Q: The target is a DUF1579 domain-containing protein from Cytophagales.

Target sequence: MINLTGTWEGEYSINEGTEAAPEIHYFTFRMELYDDNGQLGGKAYDLALSDEPSVISGFVEGNNISFIKKYQRLVFEDNGVCFGDDSKEHPDIHYHGEYNLKDNCYQGTWEMLEEEERVGNQEAYDEHYFSGNWLMCKVEYKYQRPGV

Starting minibinder: RYTFEVDSDLTREEIIEEIIELFGGEDAVIRQVESSSGDTAKLALRVNDNFLTLDIKFRKDGSARVRIYF

Structure prediction before any mutation:
Amino acid sequence: MINLTGTWEGEYSINEGTEAAPEIHYFTFRMELYDDNGQLGGKAYDLALSDEPSVISGFVEGNNISFIKKYQRLVFEDNGVCFGDDSKEHPDIHYHGEYNLKDNCYQGTWEMLEEEERVGNQEAYDEHYFSGNWLMCKVEYKYQRPGV
Amino acid sequence: RYTFEVDSDLTREEIIEEIIELFGGEDAVIRQVESSSGDTAKLALRVNDNFLTLDIKFRKDGSARVRIYF
Repeated sequence: MINLTGTWEGEYSINEGTEAAPEIHYFTFRMELYDDNGQLGGKAYDLALSDEPSVISGFVEGNNISFIKKYQRLVFEDNGVCFGDDSKEHPDIHYHGEYNLKDNCYQGTWEMLEEEERVGNQEAYDEHYFSGNWLMCKVEYKYQRPGV
Repeated sequence: RYTFEVDSDLTREEIIEEIIELFGGEDAVIRQVESSSGDTAKLALRVNDNFLTLDIKFRKDGSARVRIYF
């Protein structure tokens, strides 16, 4: 079991099209994680989408990682432009994944859990609106990136 | 992965406790995380040497959805 404390860089995907006509977009992120005996905390910085870091809380056990990513306010993206709504909370985003030894990265799926409504005797069968894939790798400290 | 529903008049904390009992009680719990809003929770359990992750979403009507990852 490795200690996850440190800087991680990765990407997540969003399908902005339909299932029949997918339009997959990829977004990079950086995470600063603290691993206290498998209890994870930290912050994530979405390099293209938000000025504010999101808050990370979760855990790692064995090869499995699972965490909640919480933006401080509602944010969304349309055609590469980020918008915010300070009057609304962002839904929790749940990440789940496994360590890939060949690539030395975590990878898996994310899911944005929306508030669901039940409609009379007609059930809402949409368990969630958005999901995608993600990966992240630990930053190697031997290489120092030029100041960016 | 598997999904099930909890319909209850219980508090969110009580729902979590019932879910934990379904999976073997407090001795099975490895980790527990709740979102700051309280709208979701995440549990790590060890059941018969198997690791499980449960994602719990609490709804406004008092029900909860539980998704299980193996």

A: All structures and changes in binding here are computed, and none has been confirmed by measurement.

Q: What do R31A and R67M do, on the binder's second and fifth strands?

A: Predicted affinity is about the same, so the start remains the running best. Ala31 still touches the target's Phe59 but loses arginine's salt bridge to Glu61 and hydrogen bond to the Asn37 backbone. Met67 rests against the target's Glu111 without pairing with its charge. New contacts elsewhere, including binder Lys42 with target Ile68, may compensate.

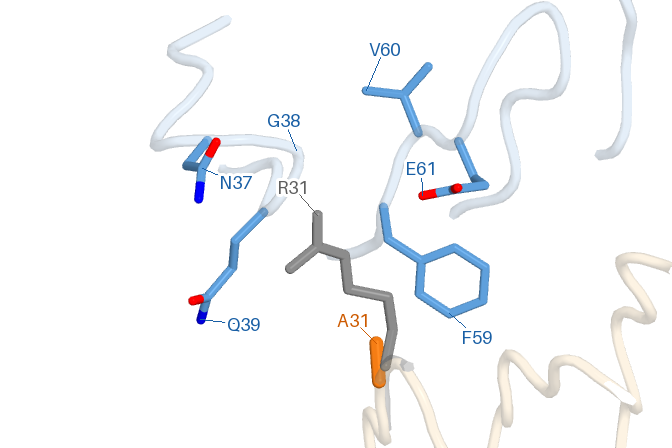
R31A near the target's Asn37, Phe59 and Glu61, with the old side chain gray, the new one orange and target residues blue. In every panel, a dashed line is a polar contact in that particular model; some don't hold up in repeat predictions, and the text doesn't count them.

Q: What about R59S on strand four with R65P on strand five?

A: Predicted affinity is far lower, and the design cannot be placed reliably on the target. The arginines had formed salt bridges with the target's Glu116 and Glu111, respectively. Proline also tends to disrupt strands, so lost charge, a disturbed fold or both could be responsible.

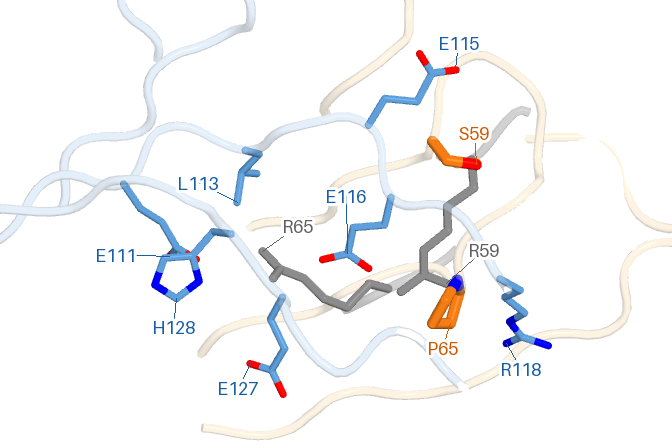
R59S and R65P, overlaid on the earlier design's pose, near the target's Glu111 and Glu116.

Q: How does L43F, on strand three, fare with the loop swap D61I?

A: The pair gives much lower predicted affinity and no dependable binding position. The binder's Leu43 only grazed the target's Phe59, as its Asp61 did Arg118, so contacts explain little. A bulky ring might strain the binder's core, or isoleucine might suit the loop poorly.

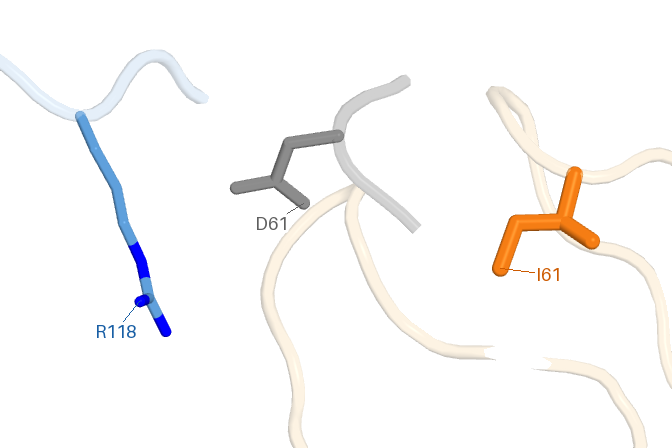
D61I, overlaid on the earlier design's pose, beside the target's Arg118.

Q: And I30L on strand two, with D39K in a loop?

A: Predicted affinity is higher, and this design becomes the running best. Leu30 leans on the target's Glu61 just as isoleucine did. The binder's Asp39 sat near the like-charged Glu89 of the target, whereas Lys39 forms a salt bridge with it. Turning repulsion into attraction is the likelier cause, though neither swap is tested alone.

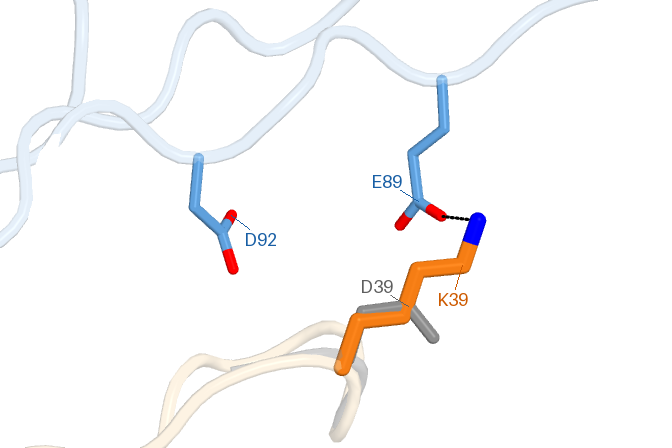
D39K beside the target's Glu89 and Asp92.

Q: What comes of K42E on strand three, together with R67K?

A: This design has lower predicted affinity, and both swaps are dropped. The binder's Lys42 lay against the target's Phe59 and Phe67, hydrogen-bonding to Ser66, His94 and His96. Glu42 loses the His96 bond and brings a carboxylate against Ile68, perhaps a poor match for such greasy surroundings. Lys67 keeps the salt bridge to the target's Glu111 but loses arginine's close packing, which could also matter.

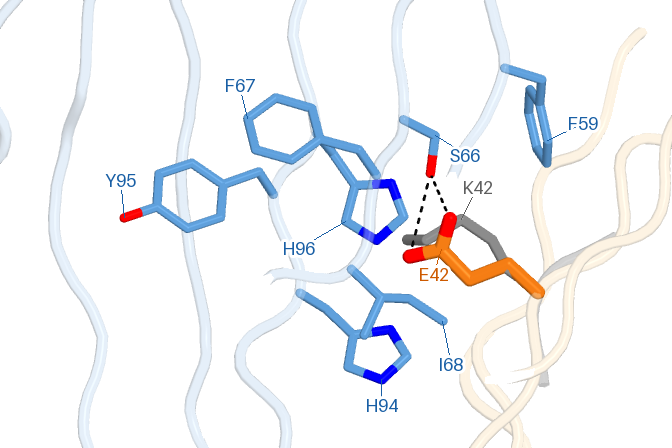
K42E among the target's Phe59, Ser66, Ile68, His94 and His96.

Q: Does the loop swap D7N change anything?

A: Predicted affinity is essentially unchanged, and the running best stands. Neither aspartate nor asparagine holds a lasting target contact here, so the charge seems dispensable.

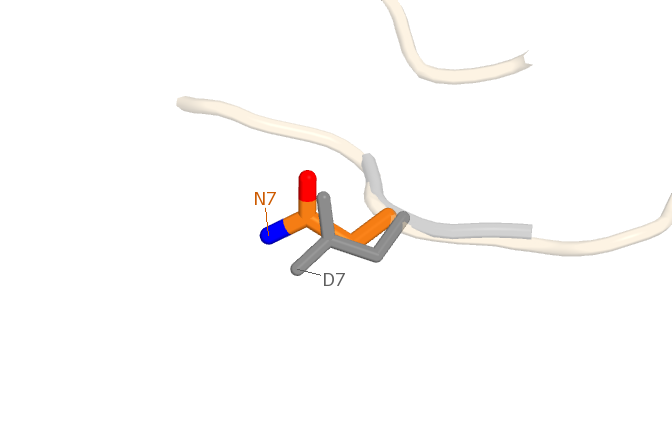
D7N, with no target residue close enough to be drawn.

Q: What happens with K57E and Y69F, on strands four and five?

A: Predicted affinity drops far lower, so neither is kept. The binder's Lys57 touched the target's Leu113 and hydrogen-bonded to its backbone, while Glu57 bonds to His94 instead. Binder Thr40 loses its own bond to that histidine. Phe69 stays against the target's His96 but lacks the hydroxyl that bonded to Glu111. The blame cannot be divided between the swaps.

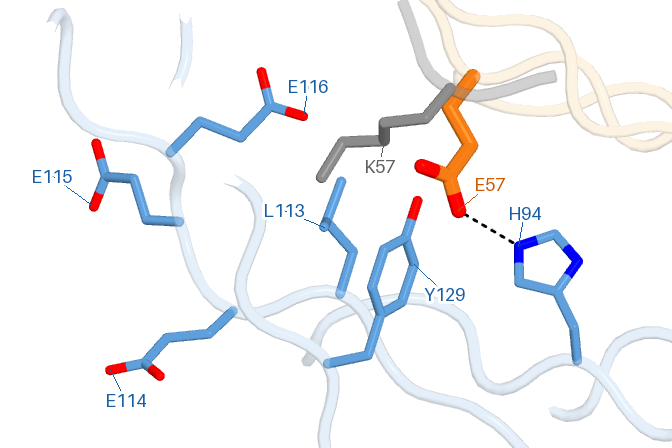
K57E near the target's His94 and Leu113.

Q: How about T53I, on strand four?

A: There is little change in predicted affinity, and threonine stays. It touched the target's His96, and isoleucine reaches Phe59 and Ser66 as well. However, the binder's Lys42 and Asp55 lose their hydrogen bonds to His96, possibly cancelling the added packing.

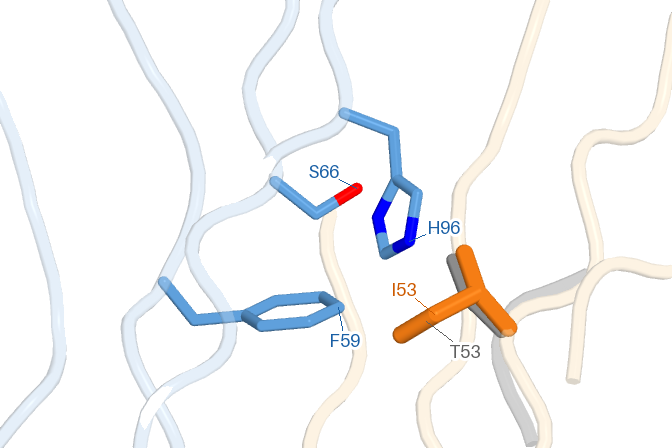
T53I beside the target's Phe59, Ser66 and His96.

Q: And E5N, on the first strand?

A: Predicted affinity holds about level, so the swap is set aside. The binder's Glu5 had no steady partner, while Asn5 touches the target's Tyr125. The binder's Arg59 and Arg65 rearrange their salt bridges with the target's Glu116 and Glu127, to no evident benefit.

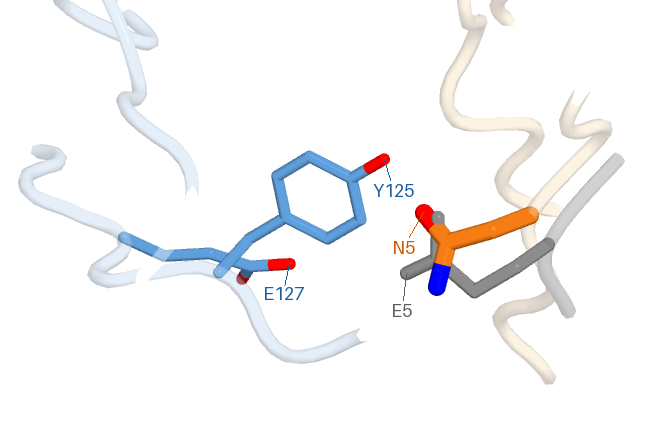
E5N near the target's Tyr125 and Glu127.

Q: What if E5Q is combined with K42R?

A: The result is far lower predicted affinity, with the binder's placement uncertain. Its Glu5 had no stable contact to lose, whereas its Lys42 nestled among the target's Phe59, Ser66, Phe67 and His94. Arginine's broad charged tip may fit badly there, though that is an inference from a paired change.

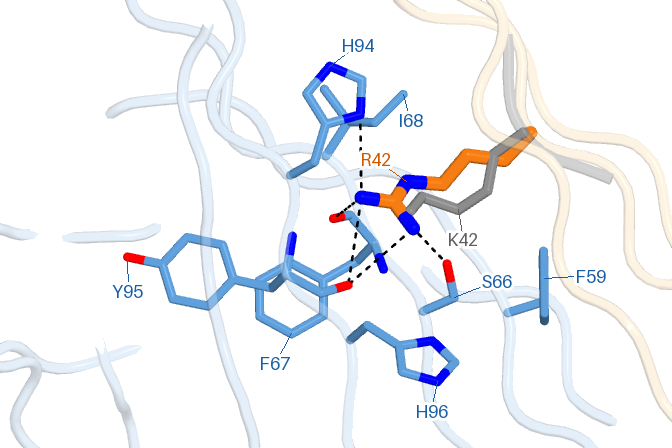
K42R among the target's Phe59, Ser66, Phe67 and His94.

Q: And E5Q with D55E, on strand four?

A: Predicted affinity stays comparable, and the running best is retained. Gln5 finds no steady partner. The binder's Asp55 hydrogen-bonded to the target's His94 and His96, but the longer Glu55 gives up those bonds and approaches the like-charged Glu111. The contacts do not explain why this costs so little. E5Q being tolerated here points toward K42R as the previous design's trouble.

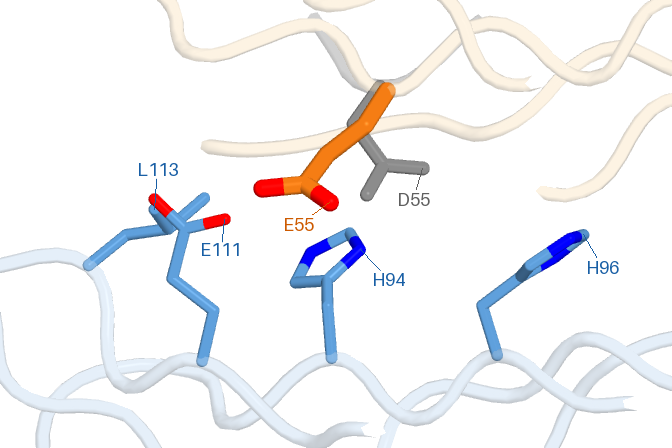
D55E near the target's His94, His96 and Glu111.

Q: What does K42L do by itself?

A: Predicted affinity is far higher, making this the running best, with Leu30 and Lys39 carried along. Leu42 gives up lysine's hydrogen bonds and sits against the target's Phe59, Ser66, Phe67 and Ile68. This largely nonpolar patch probably favors a side chain it can cover without burying a charge. The binder's Thr40 also gains contact with Ile68, its Ser37 reaches the target's Lys70, and its Arg31 bonds to the target's Val60 backbone.

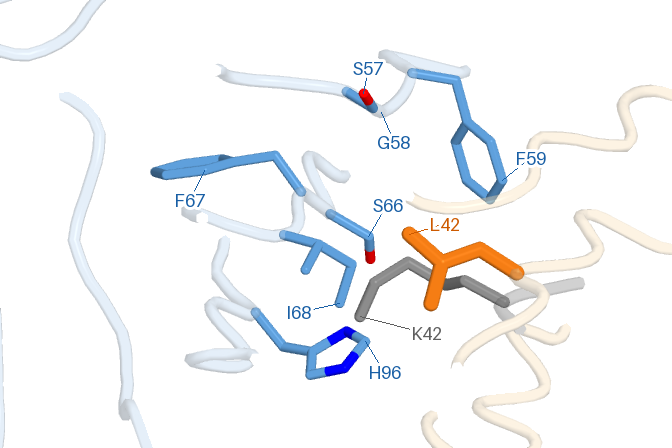
K42L against the target's Phe59, Ser66, Phe67 and Ile68.

Q: What follows from A44V, on strand three, plus R67Y?

A: Much lower predicted affinity follows, and no trustworthy complex emerges. The binder's Ala44 sat against the target's Phe59, where branched valine may be too large. Tyrosine cannot reproduce the salt bridge from binder Arg67 to target Glu111, but an earlier design tolerated methionine there, so bulk at either position seems a likelier cause than lost charge alone.

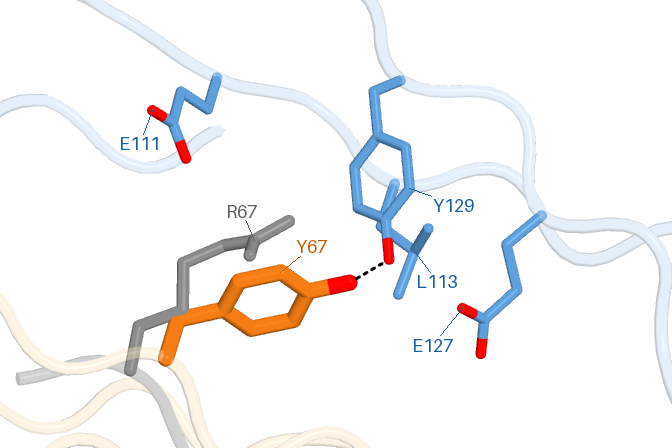
R67Y near the target's Glu111, Leu113 and Tyr129.

Q: How does the binder respond to L42Y and Y69T?

A: Its predicted affinity is far lower, so Leu42 and Tyr69 stay. Tyr42 keeps leucine's partners and adds hydrogen bonds to the target's His94 and His96, while the short Thr69 loses tyrosine's contact with His96. Binder Thr53 also slips off target Phe59. Crowding at 42 or a gap at 69 may outweigh the added bonds.

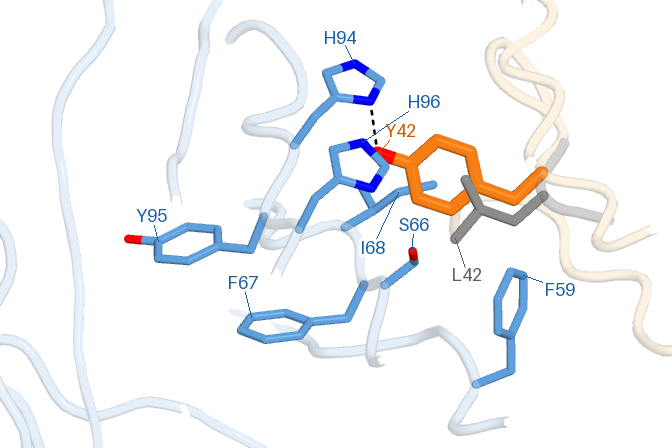
L42Y among the target's Phe59, Ile68, His94 and His96.

Q: What about K57E paired with Y69L?

A: Predicted affinity hardly moves, and the running best is unchanged. In that design, the binder's Lys57 forms a salt bridge with the target's Glu127 and touches Tyr129. Glu57 instead touches His94 and hydrogen-bonds to Tyr129, while Leu69 preserves the contact with His96. Glutamate at 57 is therefore not always costly, although both the accompanying swap and residue 42 differ from its earlier appearance.

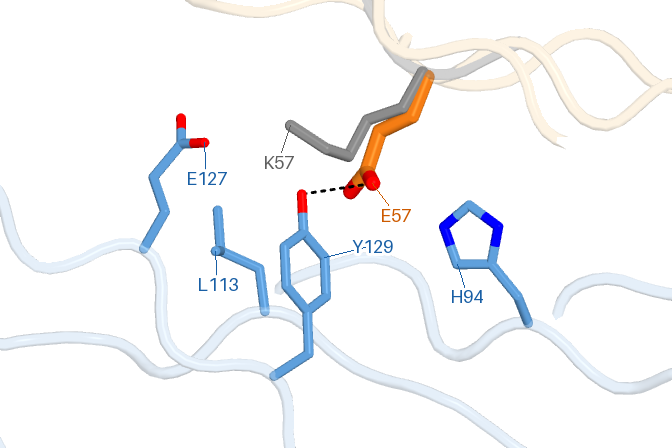
K57E near the target's His94, Glu127 and Tyr129.

Q: And R31K?

A: Predicted affinity is much the same, and arginine stays. Lys31 keeps the salt bridge to the target's Glu61, the bond to the Val60 backbone and the contacts with Gly38 and Phe59. It loses the bond to the Asn37 backbone, which appears to matter little.

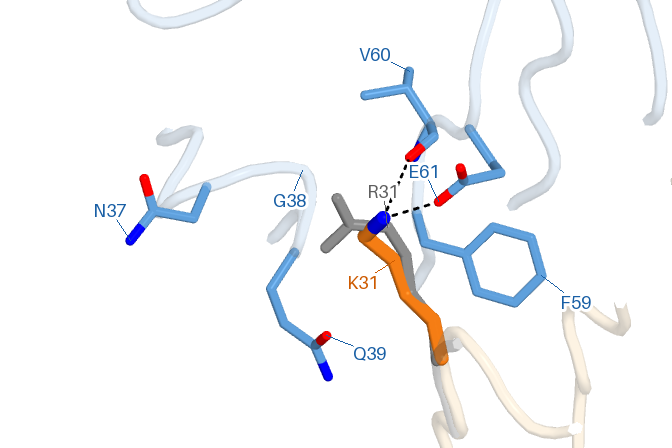
R31K near the target's Asn37, Phe59, Val60 and Glu61.

Q: Which design is best overall?

A: The one carrying I30L, D39K and K42L, whose predicted affinity is far higher than the start's.

Final sequence: RYTFEVDSDLTREEIIEEIIELFGGEDAVLRQVESSSGKTALLALRVNDNFLTLDIKFRKDGSARVRIYF

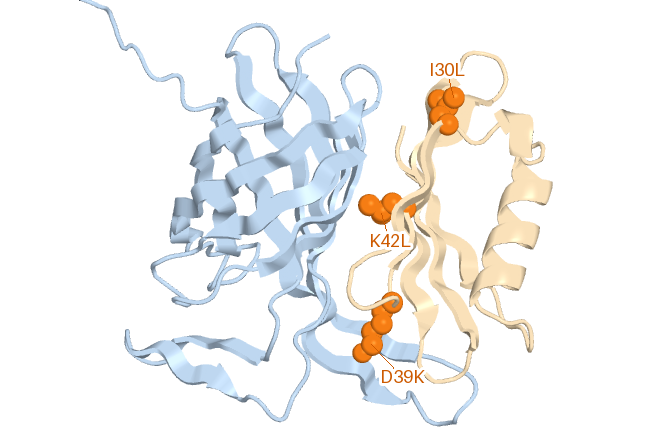
The final complex, with the target pale blue, the binder pale orange and side chains that differ from the start as orange spheres.

Q: What does this target want from a binder?

A: The predictions favor nonpolar cover for the target's patch around Phe59, Phe67 and Ile68. Leucine at binder position 42 has the clearest support, with Val33, Ala44 and Thr53 also meeting Phe59. Designs with glutamate, arginine or tyrosine at 42, or valine at 44, fare worse, though each includes another swap.

Around that patch, the modelled interface favors positive side chains facing the target's acids, especially lysine rather than aspartate at 39, opposite Glu89. The binder's Arg31 meets Glu61, its Arg59 meets Glu116 and Glu127, and its Arg65 and Arg67 meet Glu111, although some of these bridges appear expendable. Small polar residues at 35, 37 and 40 bond to the target's Asp92, and tyrosine or leucine at 69 covers His96. The predictions argue for caution with proline in strands, added bulk near Phe59, and extra hydrogen bonds gained at the expense of a snug nonpolar fit.